# Shaping a minibinder for 6-carboxy-5,6,7,8-tetrahydropterin synthase

Our target is 6-carboxy-5,6,7,8-tetrahydropterin synthase from Myxococcota.

Here is its sequence: MWEISQETCFAAAHQLRLAPGEGERLHGHNWRVKATVRASRLDDRGFVLDFNDLGRILRELVEPYEHVFLNEIAPYDDVNPSAENIARVVADALAAKIDDARVSVNRVELWENDTCAATYFRS

The site combines strands, loops and a little helix, and we approach it with a 68-residue minibinder.

We start from this design: GLSDEEQFELFLDTLSEEDRQAVLDGSATDEEIFEYMGDFADAYPELAGQKGWVRSLFEMAEIYQAAQ

Predicted starting complex, target first:
Amino acid sequence: MWEISQETCFAAAHQLRLAPGEGERLHGHNWRVKATVRASRLDDRGFVLDFNDLGRILRELVEPYEHVFLNEIAPYDDVNPSAENIARVVADALAAKIDDARVSVNRVELWENDTCAATYFRS
Amino acid sequence: GLSDEEQFELFLDTLSEEDRQAVLDGSATDEEIFEYMGDFADAYPELAGQKGWVRSLFEMAEIYQAAQ
């Protein structure tokens, strides 16, 4: 079993839907995204996937988030745009593009900053 | 409603002279701009409720910076 990972980032604002009396102030972060993909066997080149292909696909998935108020776009117009939900949405979208009989997206890690992270595991 | 340019000018008017210049010359970081946007949303909640206002402010900032 092998894993590979790639990272990208996006700058976006969100406003968490919290209980009344908490500051529901708009906040923005430089979000860091790390996706991890697994394979039970390597391809003919000895790869899980090409790192550049994984990085490109991940960047394309998060590019619509750049300089956006996440609360205004699907699915975050319905579900709270928490780090946990963003990690899940990205992981599921990445799996839809990546997963096959040999290769599967294992997890996406999302950092709001250097110390605050959420991870969604697909399995 | 306000045009994107009118909204951007109102956003700039909520800033100190130093912060305004940082936005206009491109030296403000995205993190700094998000803080300014939070202050703007507090001051003008009805304007900050218009769809796409965050992207519009970043786009207007780029236009003004390119004009320098």

On the target's strands, A11, A12, A13 and G28 form a patch of small residues beside H29 and N30. Its loops supply the positive R25, the hydrophobic L26 and F69, and H67, while a helix contributes E72. The binder meets them mainly with helices 3 and 5.

All the structures and binding effects we discuss are computed, and none is measured. We compare each mutant with the parent sequence, meaning the best design so far. Mutations are always in the binder.

## 1. E31L, K51R and F58L

With E31L, K51R and F58L together, predicted affinity falls. Leucine at 31 adds target H29 to an existing contact with N30. Arginine at 51 only grazes target E72, where lysine rested against it, and leucine replaces the ring at 58 against target H67. We cannot separate these effects here, and we keep the parent sequence.

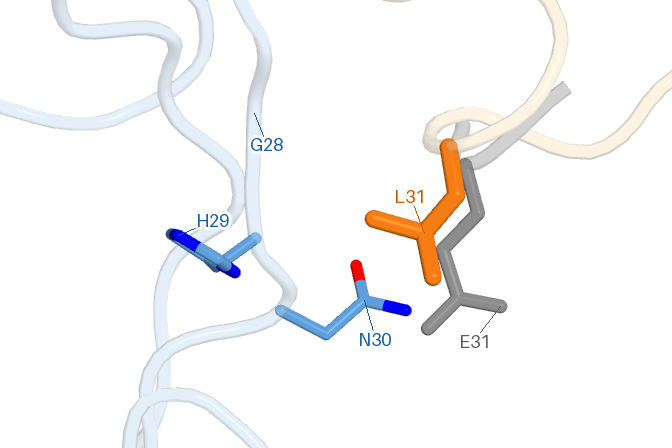
E31L beside target G28, H29 and N30, with the old side chain gray, the new one orange and target residues blue. Throughout, dashed lines are the polar contacts of just the one model drawn; a bond that most other predictions lack is treated as absent in the text.

## 2. Q7L and D42E

The mutant carrying Q7L and D42E is predicted to bind more tightly. Position 7, in helix 1, has no lasting target contact with either residue. In helix 3, position 42 keeps its salt bridge to target R25, while elsewhere binder K51 loses its packing against target E72. The longer glutamate may reach the arginine more comfortably, but neither mutation is tested alone. Both go forward.

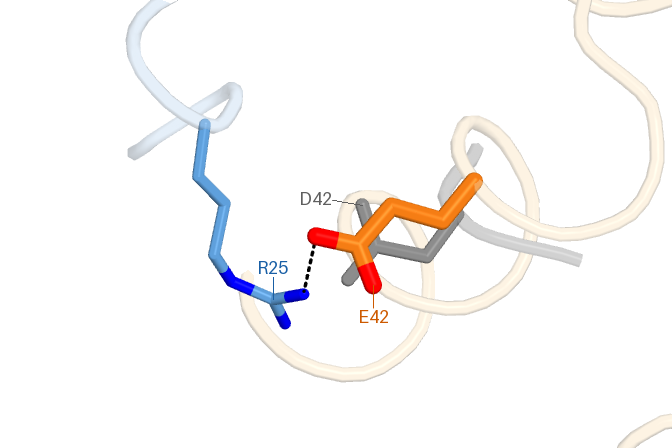
D42E with target R25.

## 3. F34Y

Now we take F34Y, and predicted affinity falls sharply. The parent's phenylalanine, in helix 3, lies across target A11, A12, A13 and G28. With tyrosine, the binder cannot be placed reliably. Such small target residues let a ring approach closely, so there may be neither room nor a hydrogen-bond partner for an added hydroxyl. Phenylalanine stays.

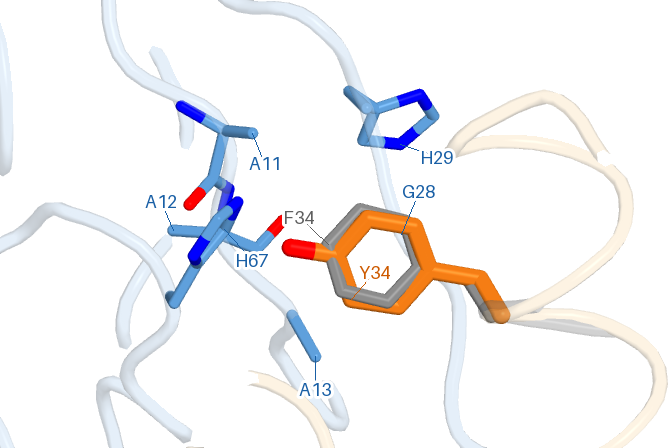
F34Y among target A11, A12, A13, G28, H29 and H67.

## 4. M60Q

M60Q is predicted to be helpful. Neither methionine nor glutamine at this helix 5 position makes steady contact with the target, so the contacts do not explain the result. Q60 joins the parent sequence.

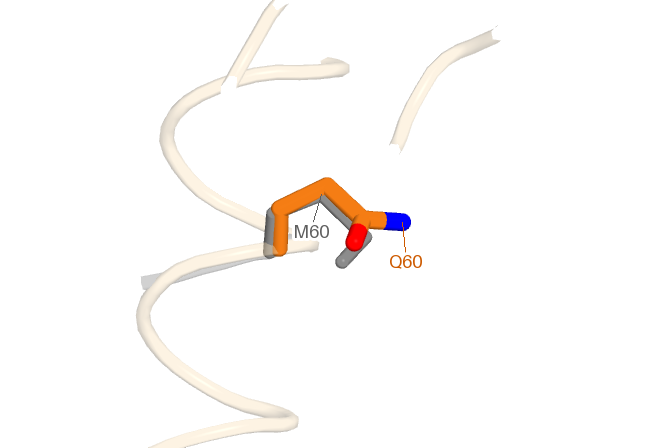
M60Q, with no target residue near enough to draw.

## 5. D39E and Q50R

D39E with Q50R leaves predicted affinity about the same. In helix 3, the salt bridge from position 39 to target R25 fades to a glancing contact. Binder G38 also loses its hydrogen bond to that arginine, while binder E42 gains packing against it, perhaps in compensation. Loop position 50 only brushes target E72, before and after. We keep neither mutation.

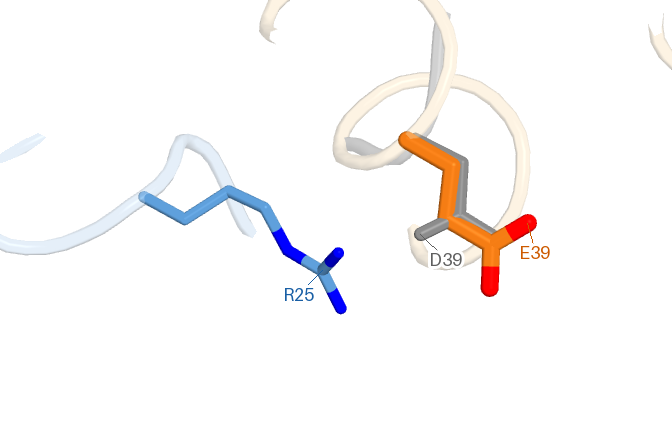
D39E beside target R25.

## 6. G38D and F58A

For G38D with F58A, the predicted effect is strongly negative. In the parent, G38 makes a backbone hydrogen bond to target R25 and F58 rests against target H67; the mutant has no dependable bound model. Aspartate may crowd the place where helix 3 meets the target loop, and alanine removes a whole ring from helix 5. Either could be responsible, and both are dropped.

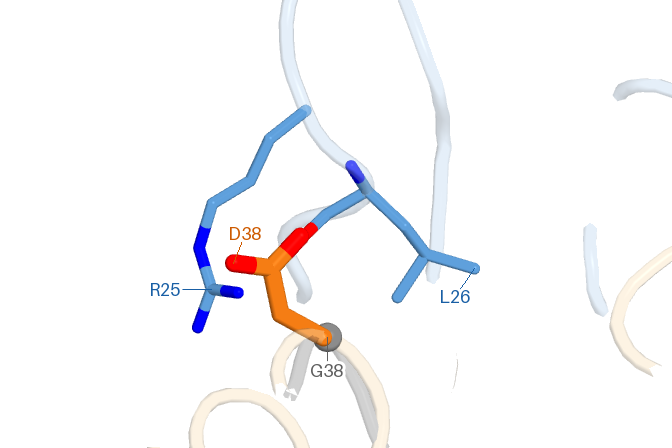
G38D near target R25 and L26, with the mutant laid onto the earlier design's pose.

## 7. E31L, M37I and A48M

When we combine E31L, M37I and A48M, predicted affinity rises. In helix 3, E31 only skims target N30 in the parent, whereas leucine settles against both H29 and N30. Isoleucine at 37 turns a faint contact with target L26 into real packing. In helix 4, methionine at 48 reaches target L26 and F69, where alanine had no steady contact.

Burying more nonpolar surface is a plausible explanation, though we cannot credit any one mutation. All three enter the parent sequence.

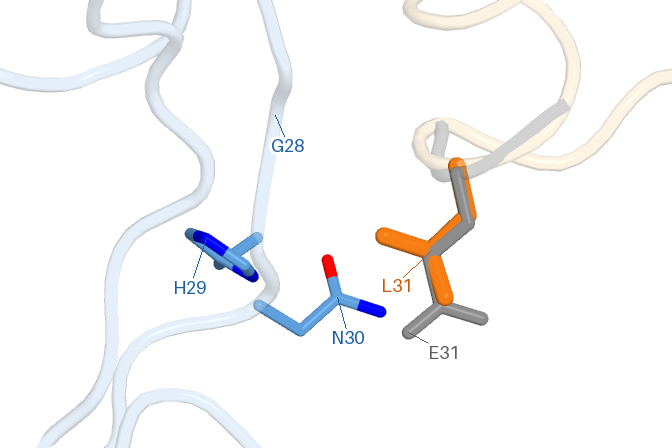
E31L with target G28, H29 and N30.

## 8. E35S

E35S is predicted to be harmless, with no clear gain either. The glutamate in helix 3 makes a salt bridge and a backbone hydrogen bond to target R25, and serine hardly reaches it. Why does that matter so little? Binder D39 and E42 still pair with the same arginine, so a third acid may be dispensable. The parent sequence stands.

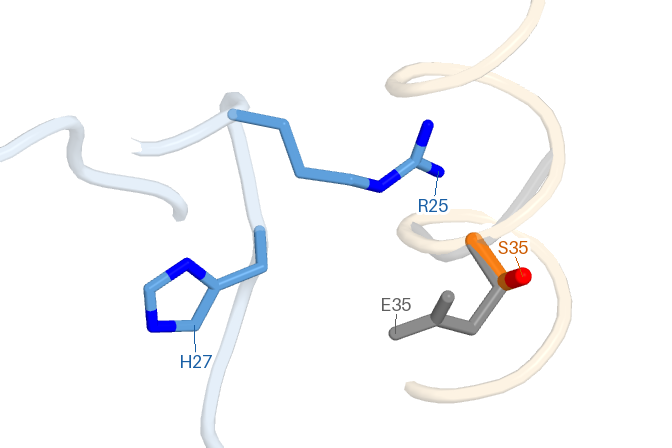
E35S near target R25 and H27.

## 9. G38P

The G38P mutant is predicted to bind much more weakly. Proline presses against target R25 in place of glycine's backbone hydrogen bond, and binder E35 loses both its links to that arginine. Since E35S gives up those links at no evident cost, the proline itself is the likelier problem. It adds bulk and lacks the amide hydrogen a helix uses, so it may distort helix 3. We retain glycine.

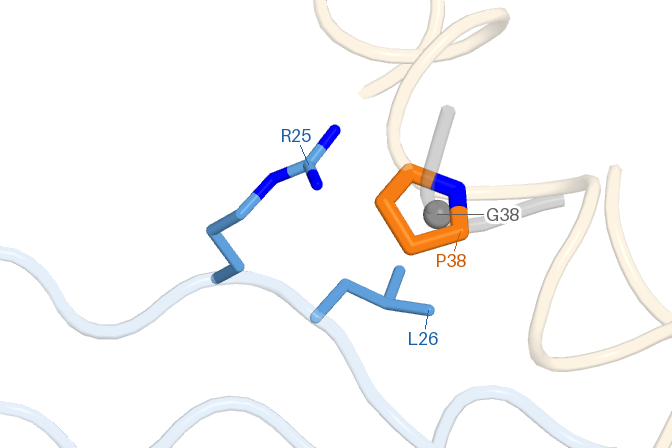
G38P beside target R25 and L26.

## 10. F58L

With F58L alone, predicted affinity is far lower. Leucine still contacts target H67, but binder D30 loses its packing there, and binder R55 loses its backbone-to-backbone hydrogen bond to the same histidine. New contacts do not make up for this: binder L31 reaches target G28, and binder W53 and V54 form backbone hydrogen bonds to target E72.

The flat aromatic ring may seat the binder around target H67 in a way leucine cannot. This also makes F58L a suspect in our first mutant. We keep F58.

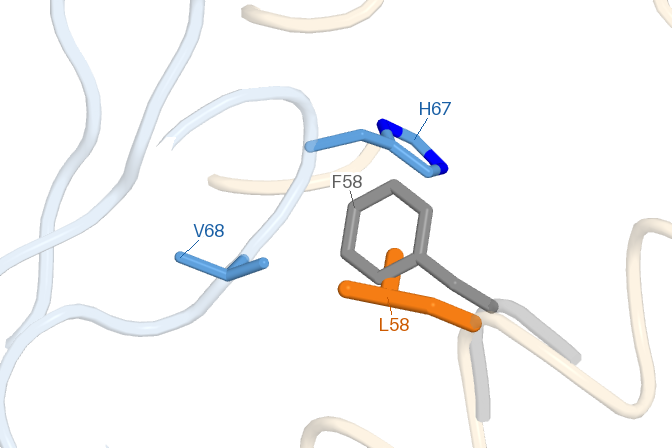
F58L near target H67 and V68, with the old binder laid onto the new pose.

## 11. L31Y, F34Y and R55F

Together, L31Y, F34Y and R55F are predicted to be very harmful. In the parent, L31 and F34 cover the target's strands, and R55 hydrogen-bonds to the backbone of target E66 and H67. The mutant's placement is too uncertain for us to read new contacts. F34Y alone has a similar effect, so we learn little about the other two. None is kept.

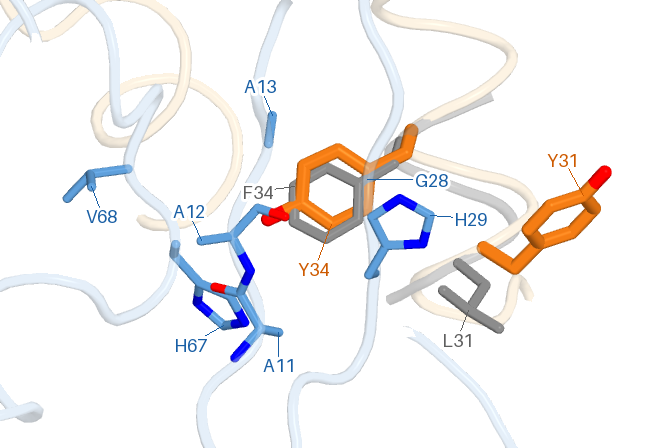
F34Y and L31Y with target A11, A12, A13, G28, H29, H67 and V68.

## 12. L31E, G38A and M48A

Predicted affinity falls steeply with L31E, G38A and M48A. Two of these undo earlier mutations: glutamate at 31 trades packing against target H29 and N30 for a light touch on N30, and alanine at 48 lets go of target L26 and F69. Alanine at 38 contacts target R25 and L26 but lacks glycine's hydrogen bond. Lost nonpolar packing and crowding at 38 could both contribute. We stay with the parent sequence.

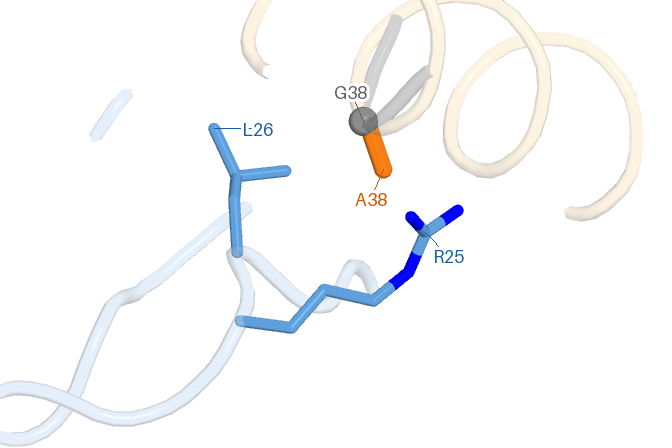
G38A next to target R25 and L26.

## 13. E35D and F58K

The pair E35D and F58K has a large negative predicted effect. Aspartate at 35 preserves both interactions with target R25. Lysine at 58 still lies against target H67, but binder D30 loses its packing there, as with F58L, and binder G38 loses its hydrogen bond to target R25. Given that position 35 tolerates serine, the missing ring is the more probable cause. Neither mutation goes forward.

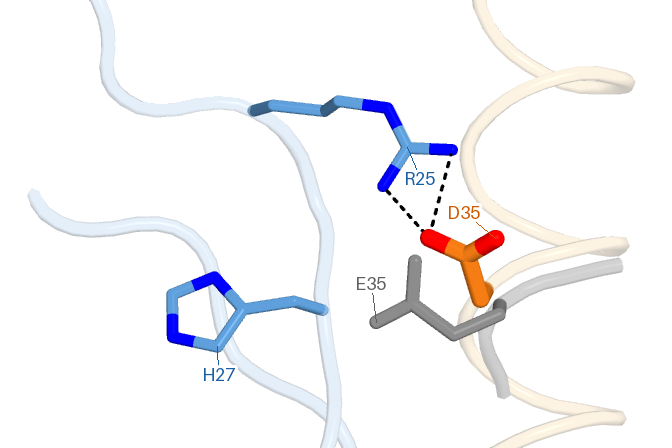
E35D near target R25 and H27.

## 14. F34N and M48D

With F34N and M48D, the design is predicted to bind far more weakly. Asparagine at 34 keeps contact with target G28 but uncovers A11, A12 and A13, and aspartate at 48 no longer reaches target L26 or F69. Binder L31 also releases target N30, and binder I37 releases target L26, although binder E42 gains packing against target R25. Short polar side chains seem poorly suited to these nonpolar surfaces, and we discard the pair.

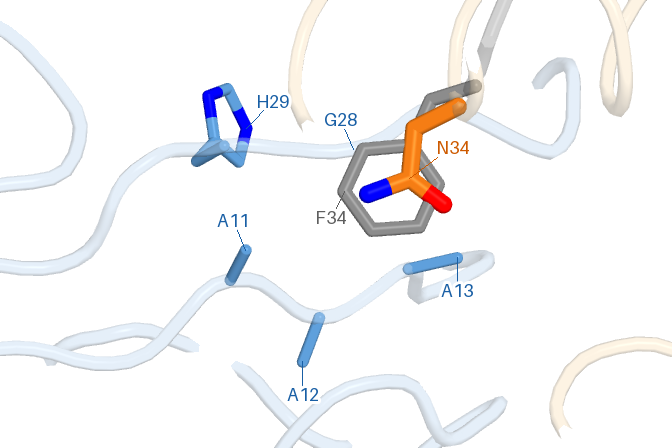
F34N with target A11, A12, A13, G28 and H29.

## 15. V54F

For V54F, predicted affinity is lower. Valine in helix 5 contacts target F69, and phenylalanine extends that to target A13, L26 and V68. Binder W53 also gains contact with target F69, and binder E62 a hydrogen bond to target H67.

But look at what goes: binder I37 leaves target L26, and the backbone hydrogen bonds from binder G52 to target E72 and from binder R55 to target H67 disappear. The larger ring may wedge this region out of position, even as it touches more of the target. Valine stays.

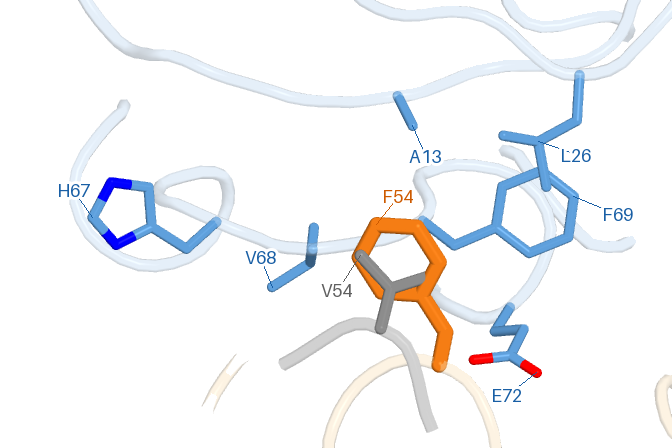
V54F among target A13, L26, H67, V68, F69 and E72.

## 16. D39F and E42D

With D39F and E42D, predicted affinity is essentially unchanged. Phenylalanine at 39 exchanges a salt bridge for packing against target R25, while aspartate at 42 keeps its salt bridge and adds packing. Binder E35 and G38 lose their polar links to that arginine. A ring can lie favorably against arginine, which may offset the losses. The parent sequence is retained.

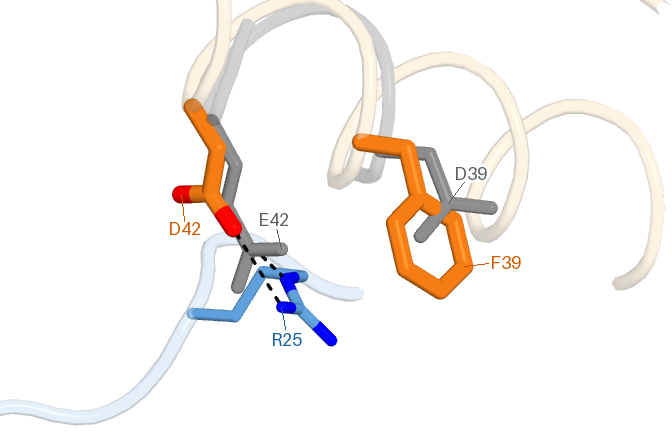
E42D and D39F around target R25.

## What this target wants from a binder

Our best design is mutant 7, which carries Q7L, E31L, M37I, D42E, A48M and M60Q. It is predicted to bind much more tightly than the starting design, and its interface is modelled with confidence.

Here is its sequence: GLSDEELFELFLDTLSEEDRQAVLDGSATDLEIFEYIGDFAEAYPELMGQKGWVRSLFEQAEIYQAAQ

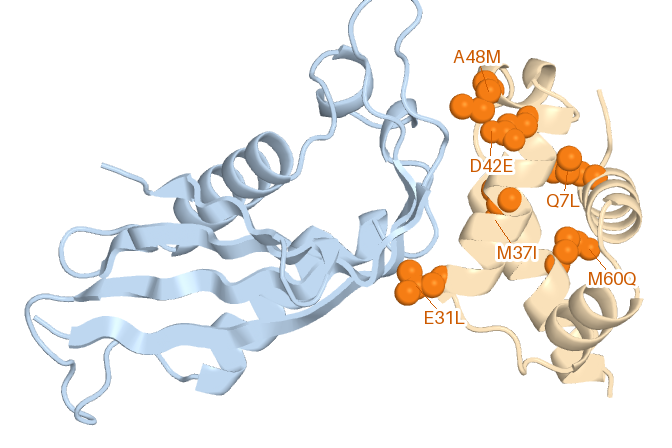
The whole final complex, with the target pale blue, the binder pale orange and side chains that differ from the start as orange spheres.

The predictions favor two phenylalanines as the binder's anchors: F34 over target A11, A12, A13 and G28, and F58 against target H67. Even the modest mutations F34Y and F58L carry large predicted costs. Around the anchors, they favor nonpolar side chains, supported as a group: L31 against target H29 and N30, I37 against target L26, and M48 reaching target L26 and F69.

Near target R25, the favored binder has glycine at 38 and some acidic side chains, though the arrangement at 35, 39 and 42 appears flexible. At binder position 54, compact valine is preferred to phenylalanine, perhaps because it preserves the backbone hydrogen bonds to target H67 and E72.

So the predictions advise us to avoid replacing either anchor, putting proline at 38 or adding a ring at 54. From combined mutations, and so less certainly, they also warn against other side chains at 38 and short ones at 48.